Nanobody substitutions against ferredoxin:thioredoxin reductase

The target was ferredoxin:thioredoxin reductase.

Target sequence: MDAQELYEQLKKIQEARGYRFNADMSLTMPLMRSLLANRERYGYMACPCRLASGTFDSDRDIICPCEYRDADLDEFGSCFCGLYVTDEWNKNPELRTTVPERRPPEKLLAALGKK

Starting nanobody, numbered sequentially and not by an antibody scheme: QVQLVESGGGVVQPGRSLRLSCAASGFTDIPIMMGWYRQAPGKQRELVARILIASGTTNYADSVKGRFTISRDNSKNTMYLQMNSLKPEDTAVYYCAAFGADGLAGEFDYWGQGTQVTVSS

The predicted pose of the binder on its target:
Amino acid sequence: MDAQELYEQLKKIQEARGYRFNADMSLTMPLMRSLLANRERYGYMACPCRLASGTFDSDRDIICPCEYRDADLDEFGSCFCGLYVTDEWNKNPELRTTVPERRPPEKLLAALGKK
Amino acid sequence: QVQLVESGGGVVQPGRSLRLSCAASGFTDIPIMMGWYRQAPGKQRELVARILIASGTTNYADSVKGRFTISRDNSKNTMYLQMNSLKPEDTAVYYCAAFGADGLAGEFDYWGQGTQVTVSS
């Protein structure tokens, strides 16, 4: 499966549920490729923008689409990595702000200690 | 071949400003994230600032919050670090780093050669 095939499959499922992807394909396609690389590496599509522990039980919350996606979309218009966004976010660059890390600190500690 | 080239380092007095640049070339895809690290003599390399390219999200070390700003010029594939209110403690070699879609998960795979910043009276 390549990045374009993954995008088309996710688009069919996720847009039916009311989600939207970052409209800049020069940004979305590298994220799709990173998700596929994570699936090969770990057996699941861990978030491209977070350091994965490498075990399913420890990483469940950051398997894309992540546990934090809805709250980040509601508050900031974008998920942490910028793959899922609102229509308003796509249309209005002025609305694009930093998305703070919503993952609890205790889950981040191993990642910070590693790099 | 991927290359990251830093520029803009130098010697400045405390309280002054510098702007570092990182020119990136040779990437097949736009990087997932980019960042600045620094290493002072006798210390470990530490993260200074990071930008997640797709969301525009930025993160800073506590020691530089409010003084340093990371930014990116999409049209020039160049990342910047604006360093204001410089202190002697900011003296270090500053490295540009990037994580690409073809790299190791969650880790910076590509590094520049470094540029020296010296803050002294």

All structures and binding outcomes here were computed, not measured.

The first step changed binder serine 55 to leucine. Predicted affinity was far lower than for the template, meaning the best design so far, here the starting nanobody. Ser55, in CDR2, had hydrogen-bonded to the backbone of target Phe80. A leucine side chain cannot make that bond, which may be why the variant had no reliable binding pose.

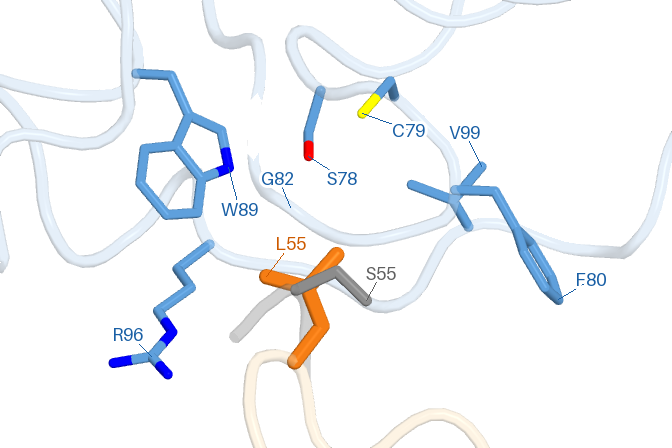
Serine 55 (gray) to leucine (orange), with target residues in blue, including Ser78, Phe80 and Trp89. Throughout, dashed lines are the polar contacts of just the one model drawn; only those that persist from model to model count as bonds in the text.

Binder alanine 54 to glutamate was evaluated next. This variant was predicted to bind far more weakly than the template. Ala54, in CDR2, had rested against target Gly82. No dependable pose emerged, suggesting that a long, charged side chain fitted poorly where a methyl group had approached the target backbone.

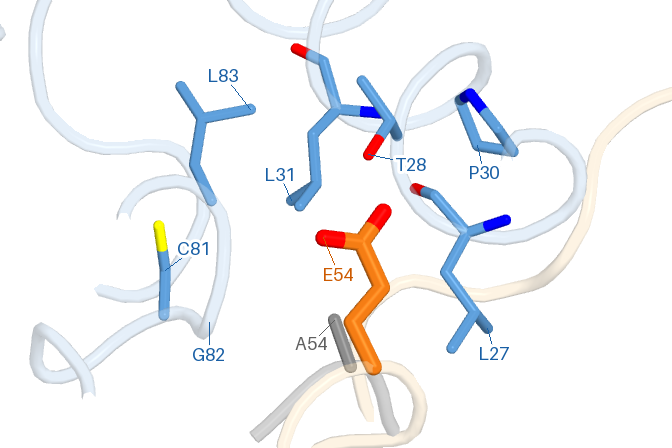
Alanine 54 to glutamate, overlaid on the template's pose near target Leu27, Leu31 and Gly82.

With threonine 58 to isoleucine and glutamate 107 to aspartate introduced into the binder, binding was expected to weaken sharply. Thr58, in CDR2, had hydrogen-bonded to target Thr98 through both backbone and side chain, while Glu107, in CDR3, had only grazed target Leu51. The variant could not be placed with confidence. Loss of the threonine hydroxyl was a plausible cause, though the substitutions were not separated.

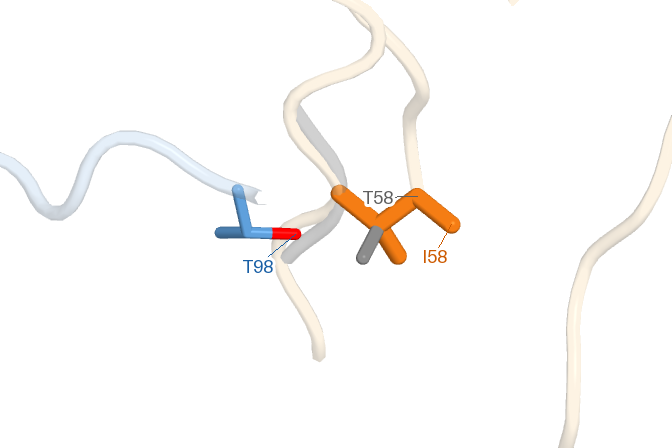
Threonine 58 to isoleucine, beside target Thr98.

For the variant combining isoleucine 53 to alanine with alanine 54 to asparagine, both in CDR2, predicted affinity was far below the template's. Binder Ile53 had made only marginal contact with target Leu27, whereas binder Ala54 had sat against target Gly82. The new pose was uncertain. Crowding at position 54 could have been responsible, as could a change in loop shape on removing the isoleucine.

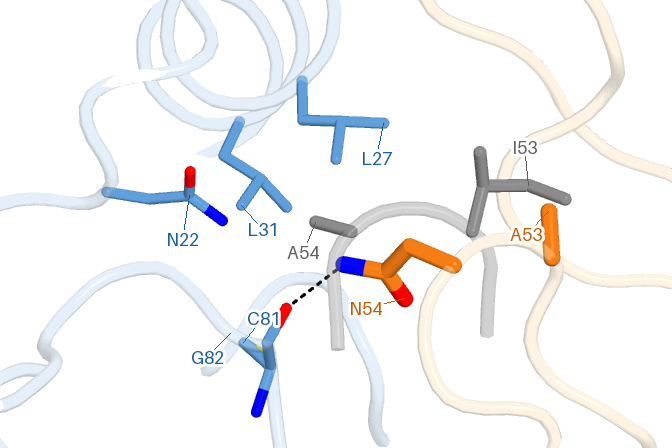
Isoleucine 53 to alanine and alanine 54 to asparagine, near target Asn22, Leu27 and Gly82.

The next step evaluated binder threonine 58 to asparagine with glycine 106 to isoleucine. Modelled binding was much weaker than the template's, and no convincing pose was found. Asparagine is polar but may not have reproduced threonine's hydrogen-bond geometry with target Thr98. Gly106, in CDR3, had brushed target Arg50 and Leu51, and a branched residue there could have crowded them or restricted the loop.

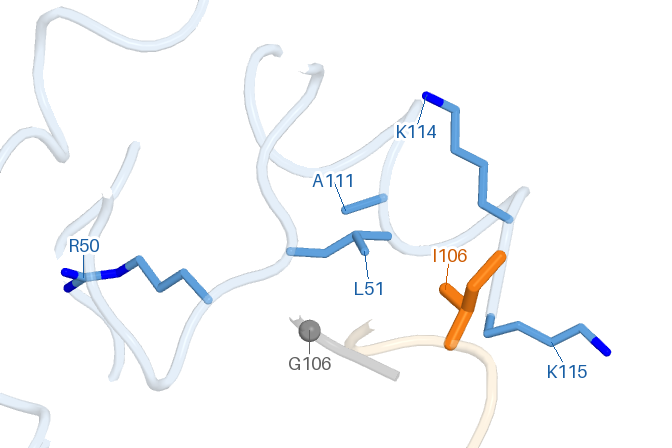
Glycine 106 to isoleucine, overlaid on the template's pose near target Arg50, Leu51 and Lys115.

When alanine 54 to glutamine and glycine 103 to aspartate were introduced into the binder, binding was predicted to weaken. The nanobody adopted a different pose, in which its Gln54 had no stable partner. In CDR3, the backbone hydrogen bond from Gly103 to target Arg41 gave way to Asp103 packing against target Arg39 and Met45, with a salt bridge to that arginine. The new charge pair apparently did not make up for the original arrangement.

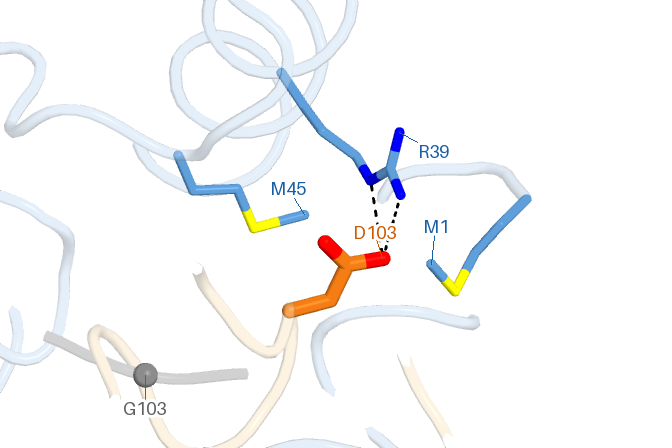
Glycine 103 to aspartate near target Arg39 and Met45, with the template overlaid on the variant's pose.

The variant carrying isoleucine 30 to valine and leucine 104 to proline had far higher predicted affinity than the template. In CDR1, Ile30 had packed against the target's helical Ser26 and Leu27, and the shorter Val30 only skimmed these and target Pro30. In CDR3, Pro104 settled against target Arg41, which Leu104 had scarcely reached. Binder Ala101 also gained packing with target Ser34, and the backbone of binder Ala105 gained a hydrogen bond to target Tyr42. Proline restricts backbone motion and may have held CDR3 in a shape suited to this helix, although neither substitution was tested alone. Both were carried forward in the new template.

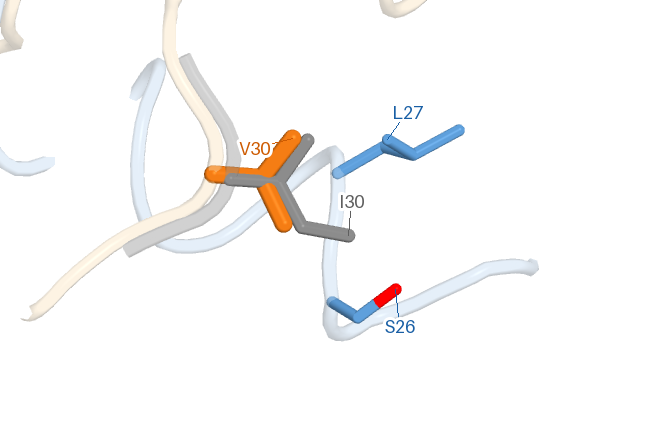
Isoleucine 30 to valine, beside target Ser26 and Leu27.

Binder threonine 57 to isoleucine and proline 104 to glycine were evaluated together. This design was predicted to bind far more weakly than the new template, and its placement was unreliable. Thr57, in CDR2, had packed against target Thr98 and hydrogen-bonded to the backbone of target Val99. Isoleucine removed its hydroxyl, while glycine removed the ring lying on target Arg41 and probably loosened CDR3. Either could have accounted for the drop.

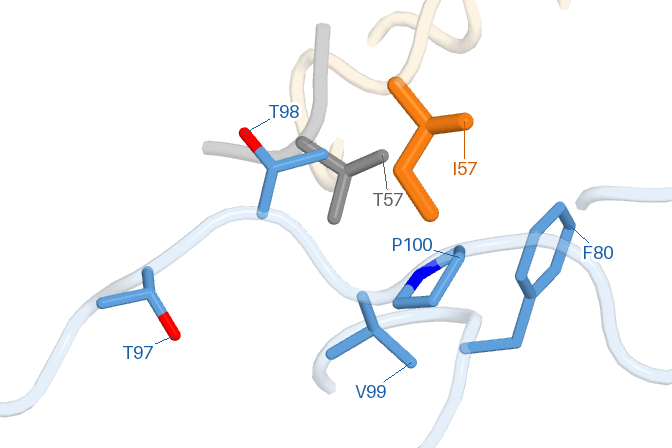
Threonine 57 to isoleucine, near target Phe80, Thr98 and Val99.

With proline 104 to glutamate as the binder's only substitution, binding was expected to weaken greatly. Although glutamate can pair with arginine, Glu104 held no lasting contact with target Arg41 or any other target residue. The pose shifted, binder Ala101 left target Ser34, and the backbones of binder Asp102 and Gly103 lost their hydrogen bonds to target Arg41. This supported the idea that proline organized the surrounding loop.

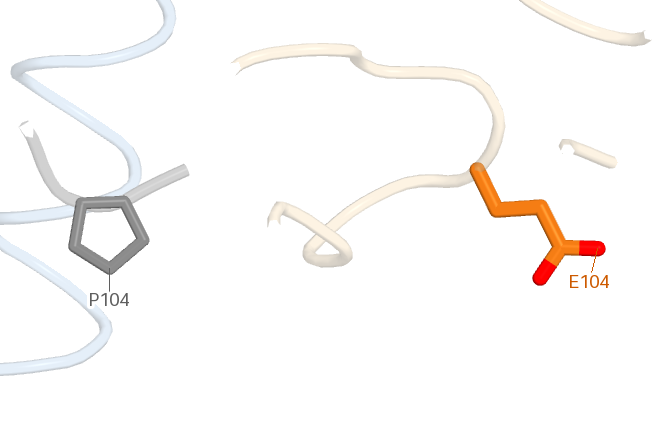
Proline 104 to glutamate, with the template overlaid on the variant's pose and no target residue close enough to draw.

The variant with alanine 54 to isoleucine had much lower computed affinity than the template. In this template, binder Ala54 both touched target Gly82 and made a backbone hydrogen bond to target Asn22. Isoleucine gave no trustworthy pose. Since a hydrophobic replacement had fared poorly, as glutamate had, size seemed a likelier problem than charge.

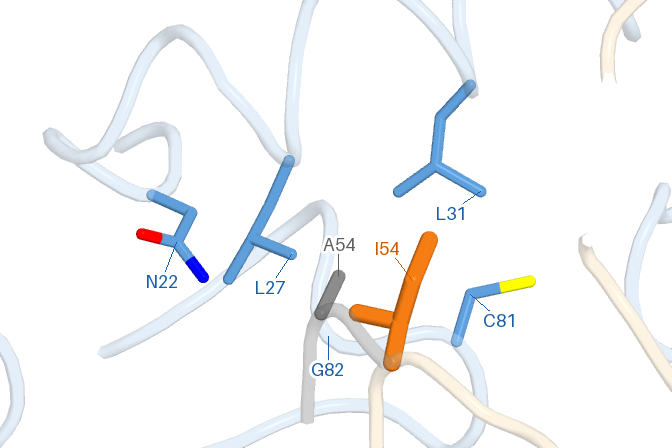
Alanine 54 to isoleucine, near target Asn22, Leu27 and Gly82.

Binder threonine 57 to glutamine was then evaluated. It was predicted to bind much less strongly than the template, with no well-defined pose. Glutamine can form hydrogen bonds, but its polar group lies farther from the main chain. Threonine's short reach probably let it bond to the backbone of target Val99 while staying against target Thr98.

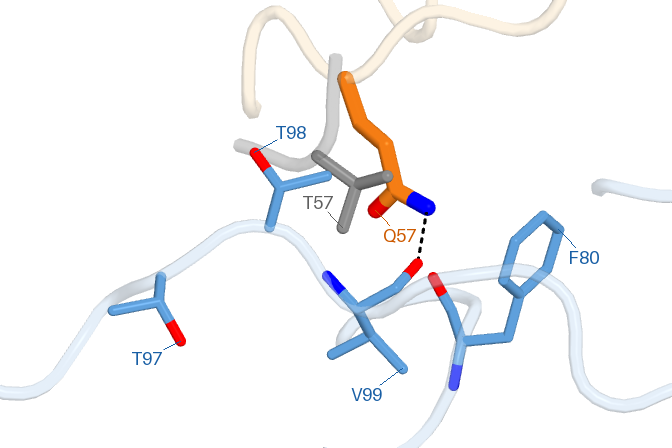
Threonine 57 to glutamine, near target Phe80, Thr98 and Val99.

On changing binder aspartate 29 to glutamine, binding was predicted to fall steeply. Asp29, in CDR1, had lain against target Pro30 and Arg33 and formed a salt bridge with the arginine. The neutral replacement left the pose unresolved, suggesting that the charge pair helped anchor CDR1 on the target helix.

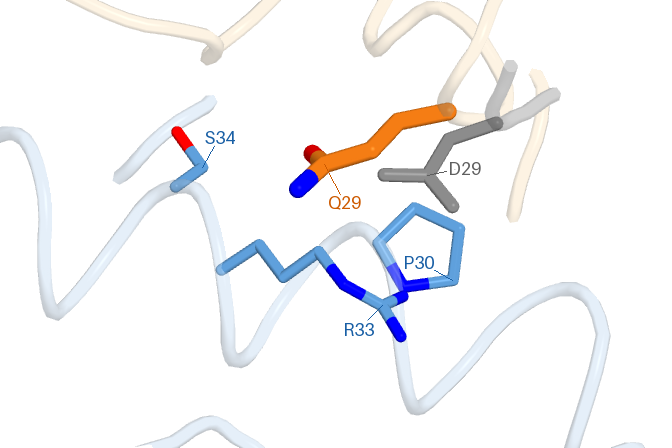
Aspartate 29 to glutamine, overlaid on the template's pose near target Pro30, Arg33 and Ser34.

For the variant pairing alanine 54 to valine with phenylalanine 99 to tyrosine, modelled affinity was far lower than the template's. Binder Phe99, in CDR3, had packed against target Pro48. Tyrosine added a hydroxyl there, valine added bulk beside target Gly82, and no credible pose resulted. Earlier steps made valine a suspect, but the effect of tyrosine remained unknown.

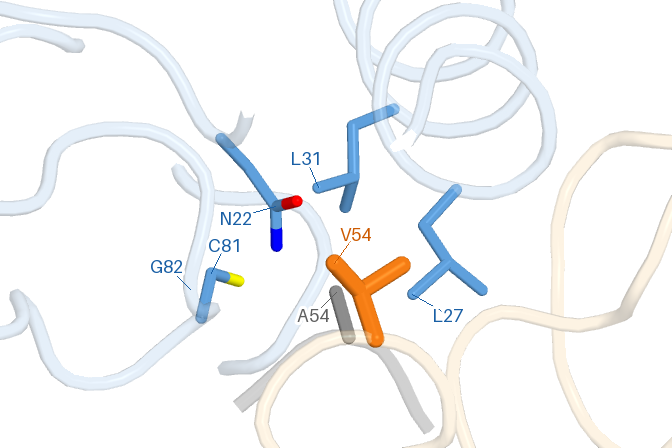
Alanine 54 to valine, overlaid on the template's pose near target Asn22, Leu27 and Gly82.

Leucine 52 to phenylalanine and threonine 58 to glutamine, both in CDR2, were evaluated as a pair. This binder was predicted to bind far more weakly than the template and could not be positioned reliably. Its Leu52 had fitted against target Cys49 and Phe80, where a rigid aromatic ring may have been too large. Glutamine may also have disturbed the hydrogen bonding to target Thr98.

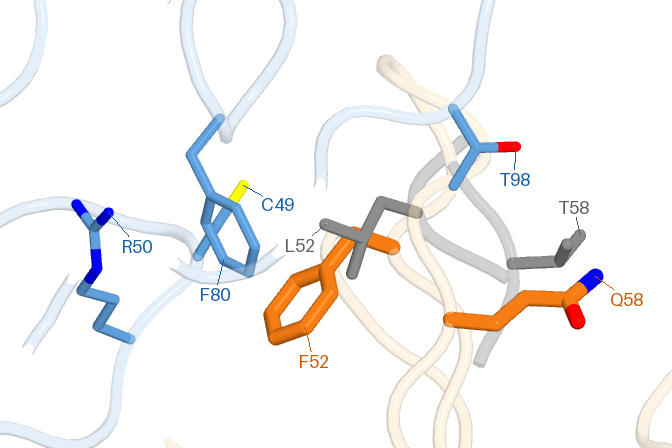
Leucine 52 to phenylalanine and threonine 58 to glutamine, with target Cys49, Phe80 and Thr98.

When threonine 58 to proline was introduced into the binder, binding was expected to weaken. Proline has neither a hydroxyl nor a backbone NH, and it lay against target Thr98 without the former hydrogen bonds. Binder Ala54 gained contact with target Leu27, but binder Thr57 lost its packing with target Thr98. CDR3 also lost backbone hydrogen bonds from Ala105 to target Tyr42 and from Gly106 to target Pro48. Packing alone seemed an inadequate replacement for threonine's polar contacts.

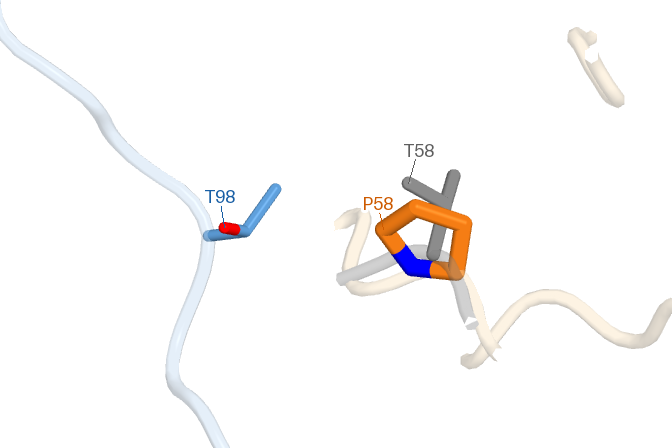
Threonine 58 to proline, beside target Thr98.

The variant with aspartate 102 to glycine had far lower predicted affinity than the template, and its pose was uncertain. Asp102, in CDR3, had bonded to target Arg41 through its backbone, which glycine retains, so the contact alone did not explain the result. Added flexibility or the loss of negative charge near the arginine might have mattered.

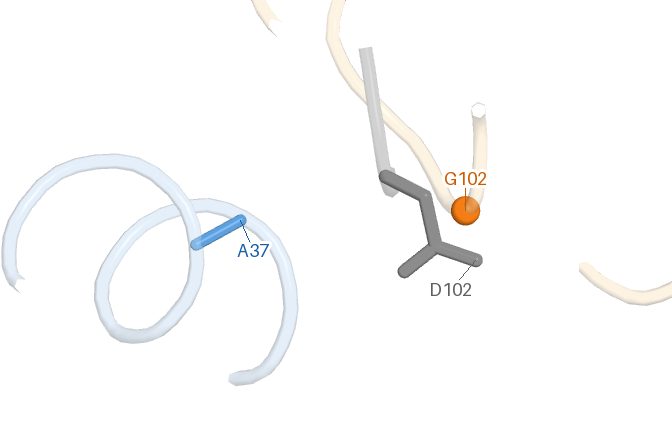
Aspartate 102 to glycine, near target Ala37.

Binder phenylalanine 99 to methionine was evaluated next. This design was predicted to bind far more strongly than the template. Met99 packed against target Pro48 as phenylalanine had, while binder Ala105 gained packing with target Tyr42 and binder Ala101 lost it with target Ser34. A slimmer, flexible hydrophobic side chain may have let CDR3 settle better, though these modest contact changes did not fully explain so large a gain. The variant became the template.

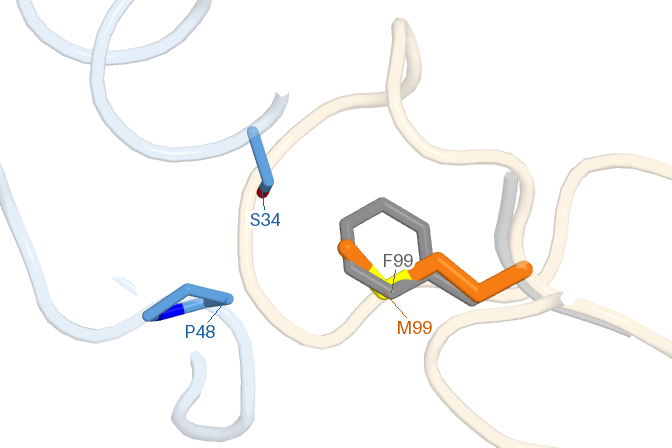
Phenylalanine 99 to methionine, near target Ser34 and Pro48.

With alanine 54 to leucine introduced into that template, binding was expected to weaken severely. Binder Ala54 had nestled against target Leu27 and Gly82, its backbone hydrogen-bonded to target Asn22. Leucine yielded no reliable pose, again consistent with too little room, and alanine was kept.

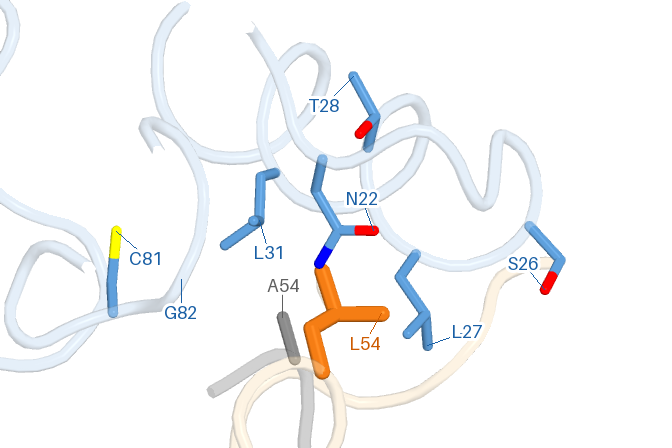
Alanine 54 to leucine, overlaid on the template's pose near target Asn22, Leu27 and Gly82.

The best design overall carried isoleucine 30 to valine, phenylalanine 99 to methionine and leucine 104 to proline. Its predicted binding was far better than the starting nanobody's, and its interface was modelled with confidence.

Final sequence: QVQLVESGGGVVQPGRSLRLSCAASGFTDVPIMMGWYRQAPGKQRELVARILIASGTTNYADSVKGRFTISRDNSKNTMYLQMNSLKPEDTAVYYCAAMGADGPAGEFDYWGQGTQVTVSS

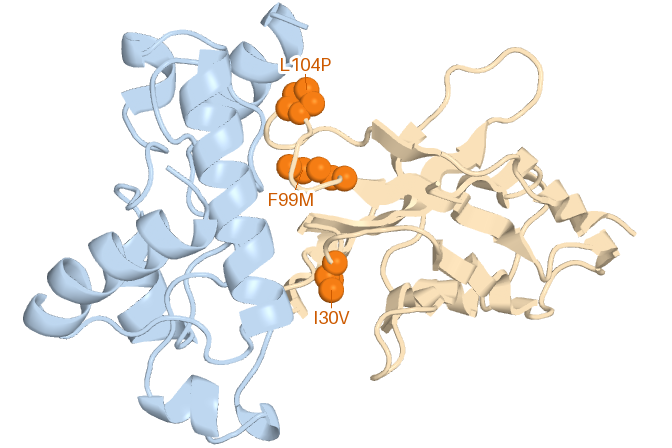
The final complex, with the target pale blue, the binder pale orange and side chains that differ from the start as orange spheres.

Against this target, the predictions favored keeping the binder's CDR2 compact. Alanine suited position 54, and short hydroxyl side chains suited positions 55, 57 and 58, where they bonded to target Phe80, Val99 and Thr98 respectively. Binder Leu52 supplied aliphatic packing against target Cys49 and Phe80. In CDR1, the favored design had an acidic residue at 29 facing target Arg33, with hydrophobic Val30 against target Leu27 and Ile32, never varied, against target Pro30, Leu31, Ser34 and Pro48.

In CDR3, the predictions favored flexible, hydrophobic methionine at 99 against target Pro48 and rigid proline at 104 against target Arg41. Around them, the binder backbone hydrogen-bonded to target Arg41, Tyr42 and Pro48, and binder Glu107 formed a salt bridge with target Lys115. The predictions argued against enlarging binder position 54, replacing the hydroxyl side chains at 55, 57 or 58, neutralizing position 29, putting glycine at 102 or giving up the proline at 104.